Designing a minibinder against ribonuclease VapC

The target is ribonuclease VapC from Bacillota: MKDNRNGPRRTISVSRRYVLDACALLAFLQDEPGAQMIEDLLVADDTEVFVSAINLGEVFYVIHRSFGEAAATEVETRLLETPKVRVLEASWARVRSAAKLKAGGGISFADCFGAALANEMDAILVTSDADFRQLESDGRTRIAWLA

The starting design is a 94-residue minibinder: MKSLEELFEELIEILEKYFEKMDEDPEESRELLEEAREILQEYLEALEKYRAPESDKIKYMAFYRELFIIIILLLAGESRNESAKERVERLKKR

Co-folded model of the target and the binder:
């Protein structure tokens, strides 16, 4: 986890934490419904935004397939250099957490990384992927539905 | 320090020059696109430090997203140039 920024501010309120999955990132990048929600989260002073490296990898290959490698590399570089967005690696602990969610079935292993990260960070998962409806109804992941 | 508005105008000017040069001077066009990529990062970092109500910041973030999309399209190749050009024209009329 990246270090929290140290500063003289002692009145920082409790942050609202969000994880963006691949479909949320793609909605932002492709001007799809819900892009405004992502813009709002990125400018809000009281939010923290996280992305699993696994889901960044999904964004990379979708952009690569549609627009080629130069475009995909630009997306990768810019997301990694966006200070508001923290991209988190898939440590074994995170892989194990995703695997526990995968054992319940109904969603892809890659999608489990976004949900598991949201649980780890006490955050809300932002997605439009209907496969997450069962996790939400079971109380296993909190979700903000994109568009 | 350059303002968000100054950085936005610089980006528009560079992209317009890119469209003027893209068929005639591919090397200059490549250099212009690289410059645009660098200024867009400067724009984003300025936006992160911008002390303003969130409603004001949302406008500049929407501009950032459009510029990001434009650069993606230009990196994708010639087949996307008209779509990128249309987006630049919309930004000019903001």

Every structure and outcome here is a computed prediction of the interface, not a laboratory measurement.

1. The first trial changes aspartate 56 to glutamate and isoleucine 58 to lysine, both in the binder's third helix. Versus the starting design, the variant is predicted to bind better. Position 56 has no lasting contact with the target in either form. Ile58 lies against the target's Val43, whereas Lys58 forms a salt bridge with its Asp40. That charge pair is the likelier source of the gain, though neither edit is tested alone. Both are carried forward into the running best.

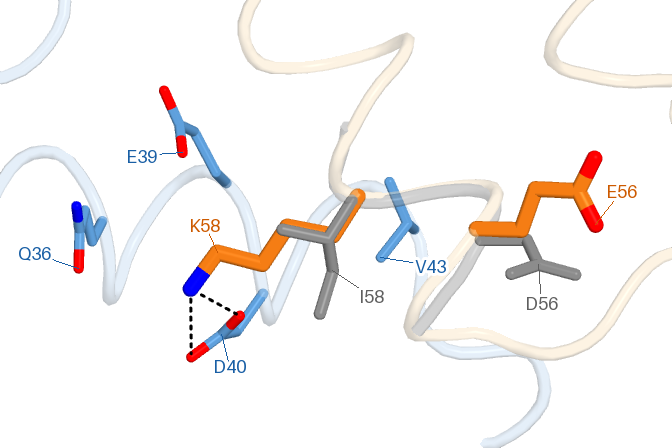
Isoleucine 58 to lysine and aspartate 56 to glutamate, with target Asp40 and Val43; old side chains are gray, new ones orange and target residues blue. In every panel, a dashed line is a polar contact in that particular model; some don't hold up in repeat predictions, and the text doesn't count them.

2. This trial changes methionine 61 to tyrosine in helix 3 and arginine 87 to threonine in helix 4. The predicted binding outlook is strongly negative. In the running best, Met61 nestles against the target's Glu39, Leu42 and Val43, and Arg87 pairs with its Asp31. The variant cannot be placed reliably, so its contacts are unknown. A rigid ring may fit poorly where flexible methionine sits, but the loss of arginine could also matter.

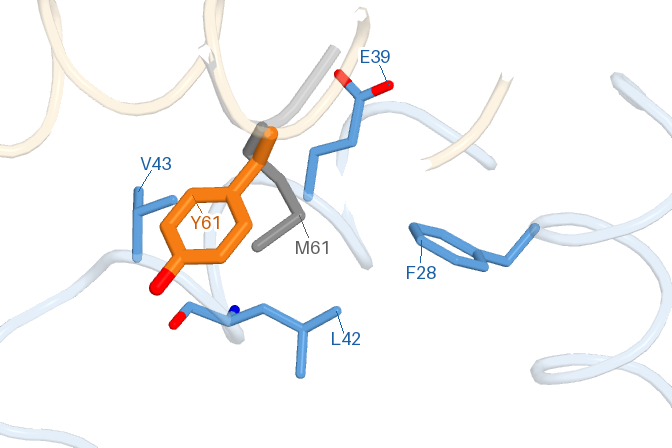
Methionine 61 to tyrosine, overlaid on the earlier pose, with target Phe28, Glu39, Leu42 and Val43.

3. Next, leucine 44 goes to asparagine in helix 2, and arginine 87 to methionine. Of the two designs, the better predicted binder is the running best, by far. Leu44 ordinarily rests on Thr82 in a target loop, and the variant has no dependable pose. Asparagine offers less nonpolar surface and methionine cannot form a salt bridge with the target's Asp31, so either edit could contribute.

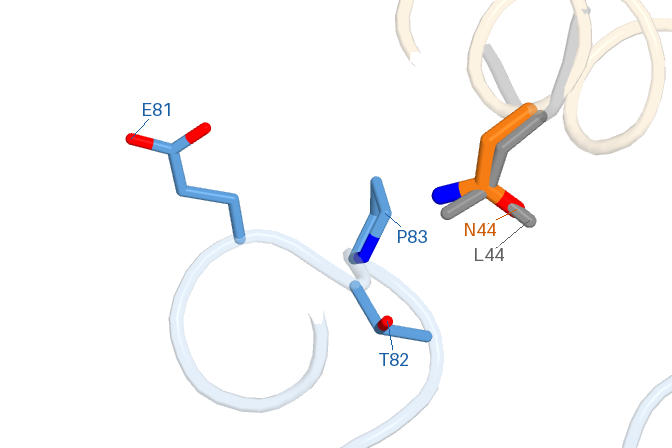
Leucine 44 to asparagine, overlaid on the earlier pose, with target Glu81, Thr82 and Pro83.

4. Here glutamate 48 becomes methionine in helix 2, and arginine 65 becomes proline in helix 3. The takeaway is that predicted binding deteriorates sharply. Glu48 lies against the target's Pro83 and Lys84. Arg65 forms salt bridges with the target's Asp31 and Glu39, hydrogen-bonds to the Phe28 backbone, and touches Phe28 and Ala35. No trustworthy pose emerges for the variant. Proline is the natural suspect, since it cannot make those polar bonds and tends to break helices.

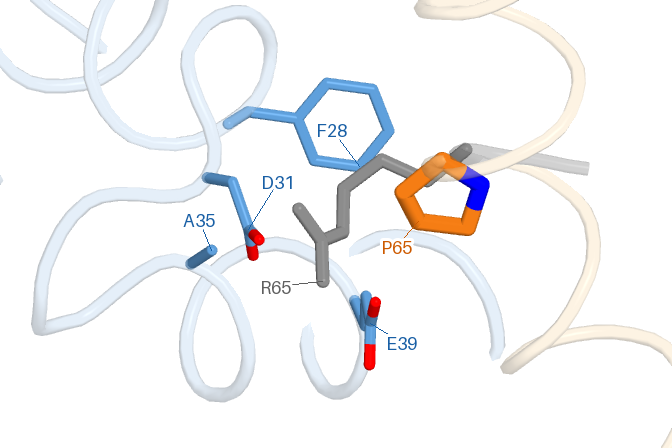
Arginine 65 to proline, overlaid on the earlier pose, with target Phe28, Asp31, Ala35 and Glu39.

5. The edits are isoleucine 69 to glutamine in helix 3 and arginine 87 to asparagine. Versus the running best, this pair is predicted to bind far worse. Ile69 makes a hydrophobic contact with the target's Leu29, which polar Gln69 only grazes. Asn87 loses the salt bridge to the target's Asp31, and the binder's Arg65 loses its hydrogen bond to the target's Phe28 backbone. Together these changes probably loosen this patch.

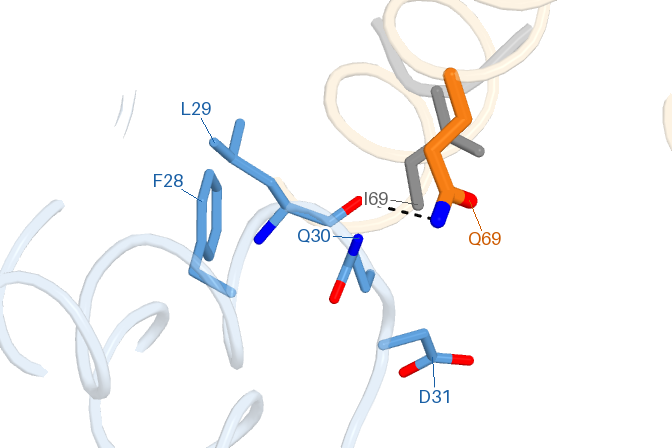
Isoleucine 69 to glutamine, with target Phe28, Leu29, Gln30 and Asp31.

6. This trial takes glutamine 41 to histidine in helix 2, and isoleucine 69 to valine. The binding outlook is likely negative. Gln41 hydrogen-bonds to the target's Arg78 and the backbone of Glu81, whereas His41 engages only Glu81. Val69, one carbon shorter than isoleucine, scarcely reaches the target's Leu29. Both replacements tried at 69 weaken that contact, suggesting a need for nonpolar reach, although neither is tested alone.

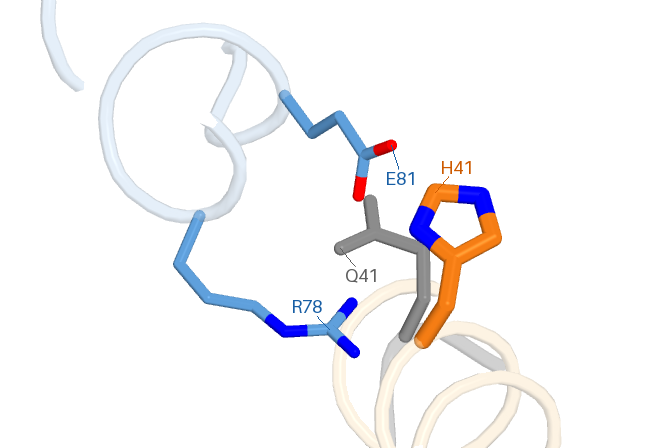
Glutamine 41 to histidine, with target Arg78 and Glu81.

7. Now arginine 65 becomes tyrosine and leucine 73 becomes phenylalanine, both in helix 3. Of the two designs, the running best is predicted to bind much better. Tyr65 lies against the target's Phe28, Leu42, Val43 and Thr82, giving up the salt bridges to Asp31 and Glu39. Position 73 trades a faint contact with the target's Phe67 for one with Gln30. The new packing apparently cannot replace the lost charge pairs.

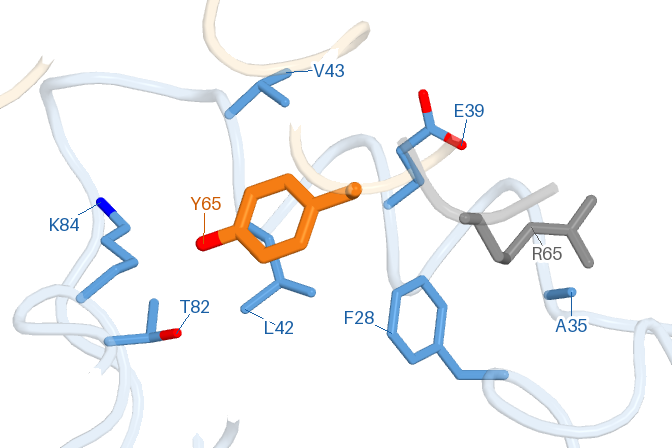
Arginine 65 to tyrosine, with target residues including Phe28, Glu39, Leu42, Val43 and Thr82.

8. In helix 3 again, arginine 65 goes to phenylalanine and isoleucine 71 to lysine. The takeaway is a steep fall in predicted binding. Phe65 meets the target's Phe28, Leu42 and Thr82 but cannot pair with its acids. Lys71 adds a salt bridge to the target's Glu74, which Ile71 simply touches, yet also sits near the positive Arg78. The whole binder shifts, and its Arg37 loses hold of both those residues. A new salt bridge can thus accompany a poorer interface.

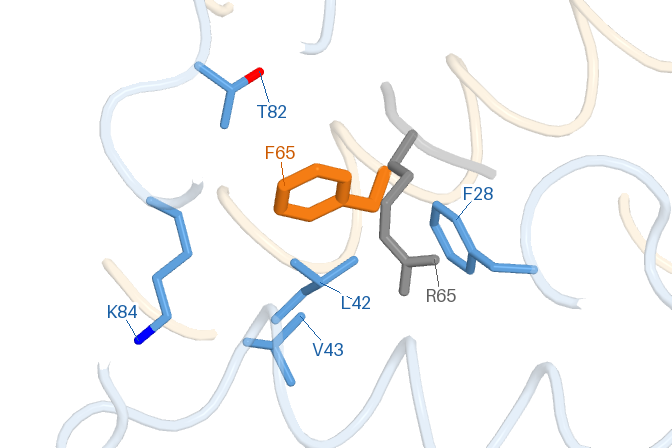
Arginine 65 to phenylalanine, with the old binder overlaid on the new pose and target Phe28, Leu42 and Thr82 among the residues drawn.

9. The edits are arginine 37 to tryptophan in helix 2 and arginine 65 to glutamate. Versus the running best, the variant is expected to bind far worse. Its position on the target is unresolved. Tryptophan cannot keep Arg37's salt bridge with the target's Glu74, and Glu65 would face the target's Asp31 and Glu39 with a matching negative charge. Repulsion is a plausible cause, though the bulky tryptophan may share the blame.

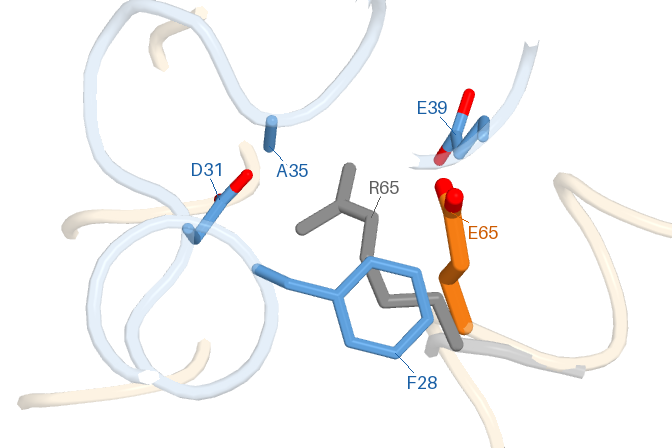
Arginine 65 to glutamate, overlaid on the earlier pose, with target Phe28, Asp31, Ala35 and Glu39.

10. This trial changes lysine 57 to valine and alanine 62 to tyrosine, both in helix 3. The predicted outlook for binding is negative. Val57 still touches the target's Val43 but loses lysine's hydrogen bond to that residue's backbone and its salt bridge with Asp45. The binder's Glu54 also loses contact with the target's Ala44 and Asp45. Tyr62 covers the target's Glu39 more fully than alanine does, seemingly too little compensation for the loosened loop.

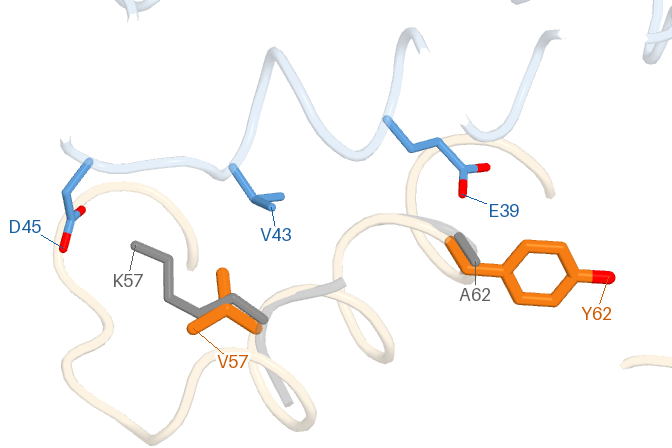
Lysine 57 to valine and alanine 62 to tyrosine, with target Glu39, Val43 and Asp45.

11. Here tyrosine 64 becomes phenylalanine and isoleucine 71 becomes leucine, both in helix 3. Between the variant and the running best, the prediction strongly prefers the running best. Tyr64 lies against the target's Arg78, but Phe64 keeps no consistent contact. Leu71 touches the target's Glu74 just as isoleucine does. The tyrosine hydroxyl may matter, but the contacts do not fully explain so large a loss from such conservative edits.

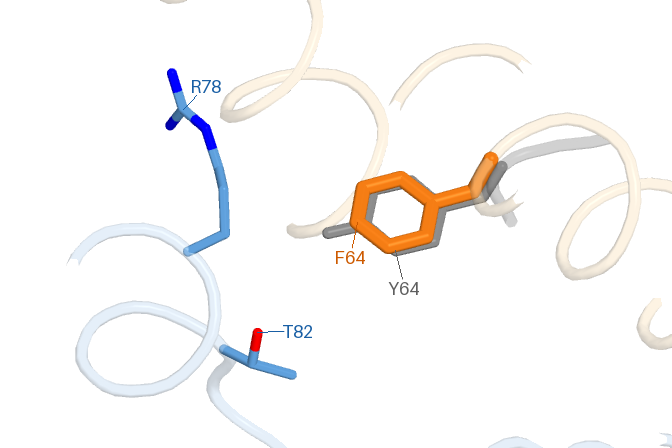
Tyrosine 64 to phenylalanine, with target Arg78 and Thr82.

12. Next come glutamate 54 to arginine and leucine 75 to alanine, at opposite ends of helix 3. The takeaway is that predicted binding holds about steady. Glu54 sits near the target's like-charged Asp45 and Asp46. Arg54 instead forms a salt bridge with Asp46, but drops a hydrogen bond to the Asp45 backbone and approaches the target's Arg16. Ala75 retains little of leucine's contact with the target's Ala70, Ala71 and Glu74. Gains and losses may cancel, and neither edit is kept.

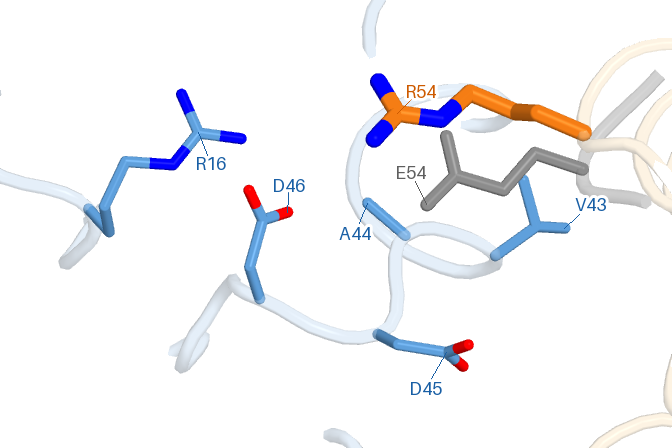
Glutamate 54 to arginine, with target residues including Arg16, Ala44, Asp45 and Asp46.

13. The edits, both in helix 3, are alanine 62 to serine and isoleucine 72 to leucine. Versus the running best, the variant is predicted to bind about equally well. Ser62 adds a hydrogen bond to the target's Glu39, which alanine only brushes. Leu72 keeps isoleucine's contact with the target's Val75 while exchanging Phe67 for Ala71 and Glu74. This surface seems to accept either nonpolar shape. The running best is unchanged.

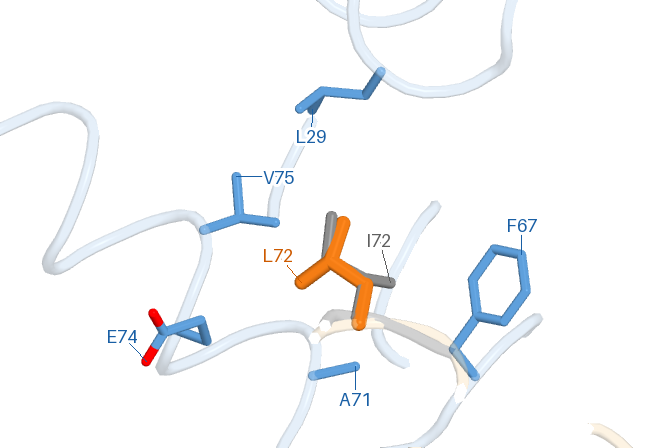
Isoleucine 72 to leucine, with target residues including Phe67, Ala71, Glu74 and Val75.

14. In helix 2, leucine 40 goes to alanine and leucine 44 to aspartate. The computed binding outlook is strongly negative. Leu40 rests against the target's Arg78, which Ala40 hardly reaches. Asp44 replaces leucine's packing against the target's Thr82 with a hydrogen bond. Lost nonpolar contact is a reasonable explanation, and it would also fit the asparagine at 44 in trial 3.

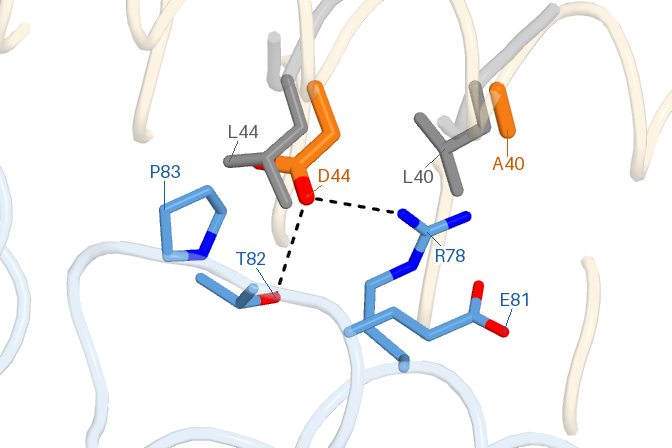
Leucine 44 to aspartate and leucine 40 to alanine, with target Arg78, Glu81, Thr82 and Pro83.

15. This trial changes arginine 65 to lysine and alanine 76 to leucine, both in helix 3. The better predicted binder is the running best, by a wide margin. The variant yields no reliable pose. Lysine keeps the charge but lacks arginine's broad guanidinium group, which may be needed to engage the target's Asp31, Glu39 and Phe28 backbone together. Alternatively, leucine may crowd the target's Phe67, which Ala76 already touches.

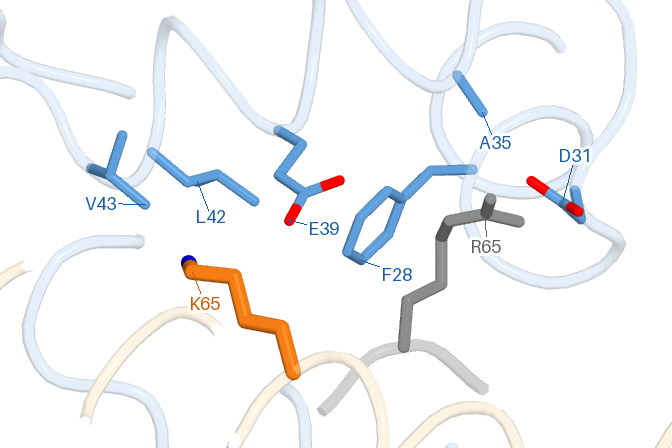
Arginine 65 to lysine, with target residues including Phe28, Asp31, Ala35 and Glu39.

16. Here methionine 61 becomes asparagine and phenylalanine 68 becomes tyrosine, both in helix 3. The takeaway is that expected binding deteriorates greatly. The variant's placement is too uncertain to read contacts from. Asparagine is probably too short and polar to cover the target's Leu42 and Val43 as Met61 does. Phe68 sits against the target's Leu29, Val75 and Arg78, where an added hydroxyl may be hard to accommodate.

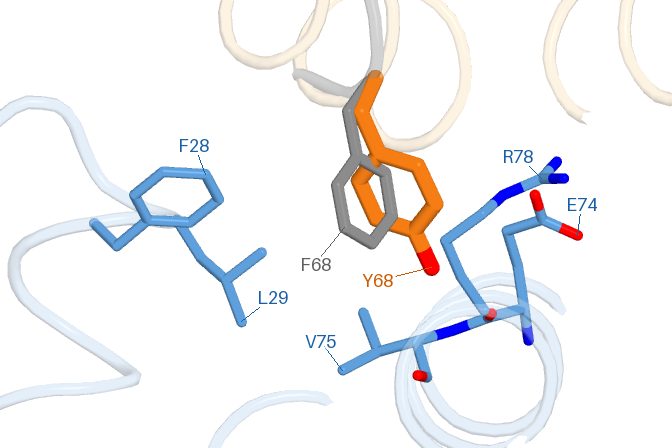
Phenylalanine 68 to tyrosine, overlaid on the earlier pose, with target residues including Leu29, Val75 and Arg78.

17. In helix 2, arginine 37 goes to glutamine and glutamate 48 to histidine. Versus the running best, this pair is predicted to bind better. Gln37 replaces the salt bridge to the target's Glu74 with a hydrogen bond and keeps its backbone bond to Arg78. His48 touches the target's Pro83 but no longer Lys84. The binder's Gln41 and Leu44 now lie against the target's Arg78, while its Arg87 loses the bridge to Asp31. Removing a positive charge near Arg78 may let helix 2 settle closer, though the credit cannot be divided. Both edits are kept.

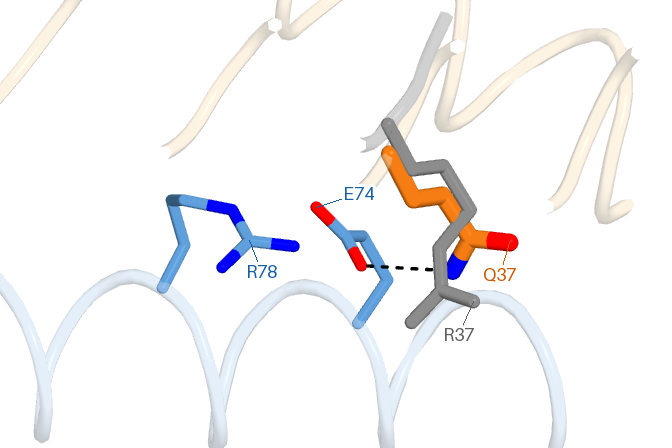
Arginine 37 to glutamine, with target Glu74 and Arg78.

The best design overall carries Gln37, His48, Glu56 and Lys58. It has a confidently modelled interface and is predicted to bind better than the start.

Its sequence is: MKSLEELFEELIEILEKYFEKMDEDPEESRELLEEAQEILQEYLEALHKYRAPESEKKKYMAFYRELFIIIILLLAGESRNESAKERVERLKKR

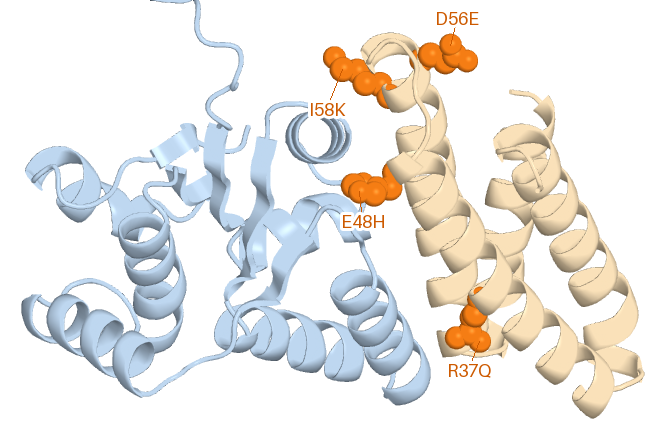
The final complex, with the target pale blue, the binder pale orange and side chains that differ from the start as orange spheres.

What does this target want from a binder? Since every edit is tested in a pair, each preference is an inference. Along helix 3, the predictions favor positive side chains facing the target's acids: Lys57 for Asp45, Lys58 for Asp40, and especially Arg65 for Asp31 and Glu39. Every variant that replaces Arg65 fares far worse, even with lysine.

They also favor well-fitted nonpolar groups: Met61 on the target's Leu42 and Val43, Phe68 and Ile69 on its Leu29, and isoleucine or leucine at 72 on its Val75. Around the target's Glu74, Arg78 and Thr82, they favor uncharged partners, namely glutamines at 37 and 41, leucines at 40 and 44, and tyrosine at 64, with His48 beside Pro83.

Binder positions 54, 62 and 75 appear more forgiving, and the Arg87 salt bridge seems dispensable. The predictions argue against giving up the charge pairs at 57 and 65, putting proline in helix 3, and replacing the nonpolar residues at 44, 61 and 69 with polar ones.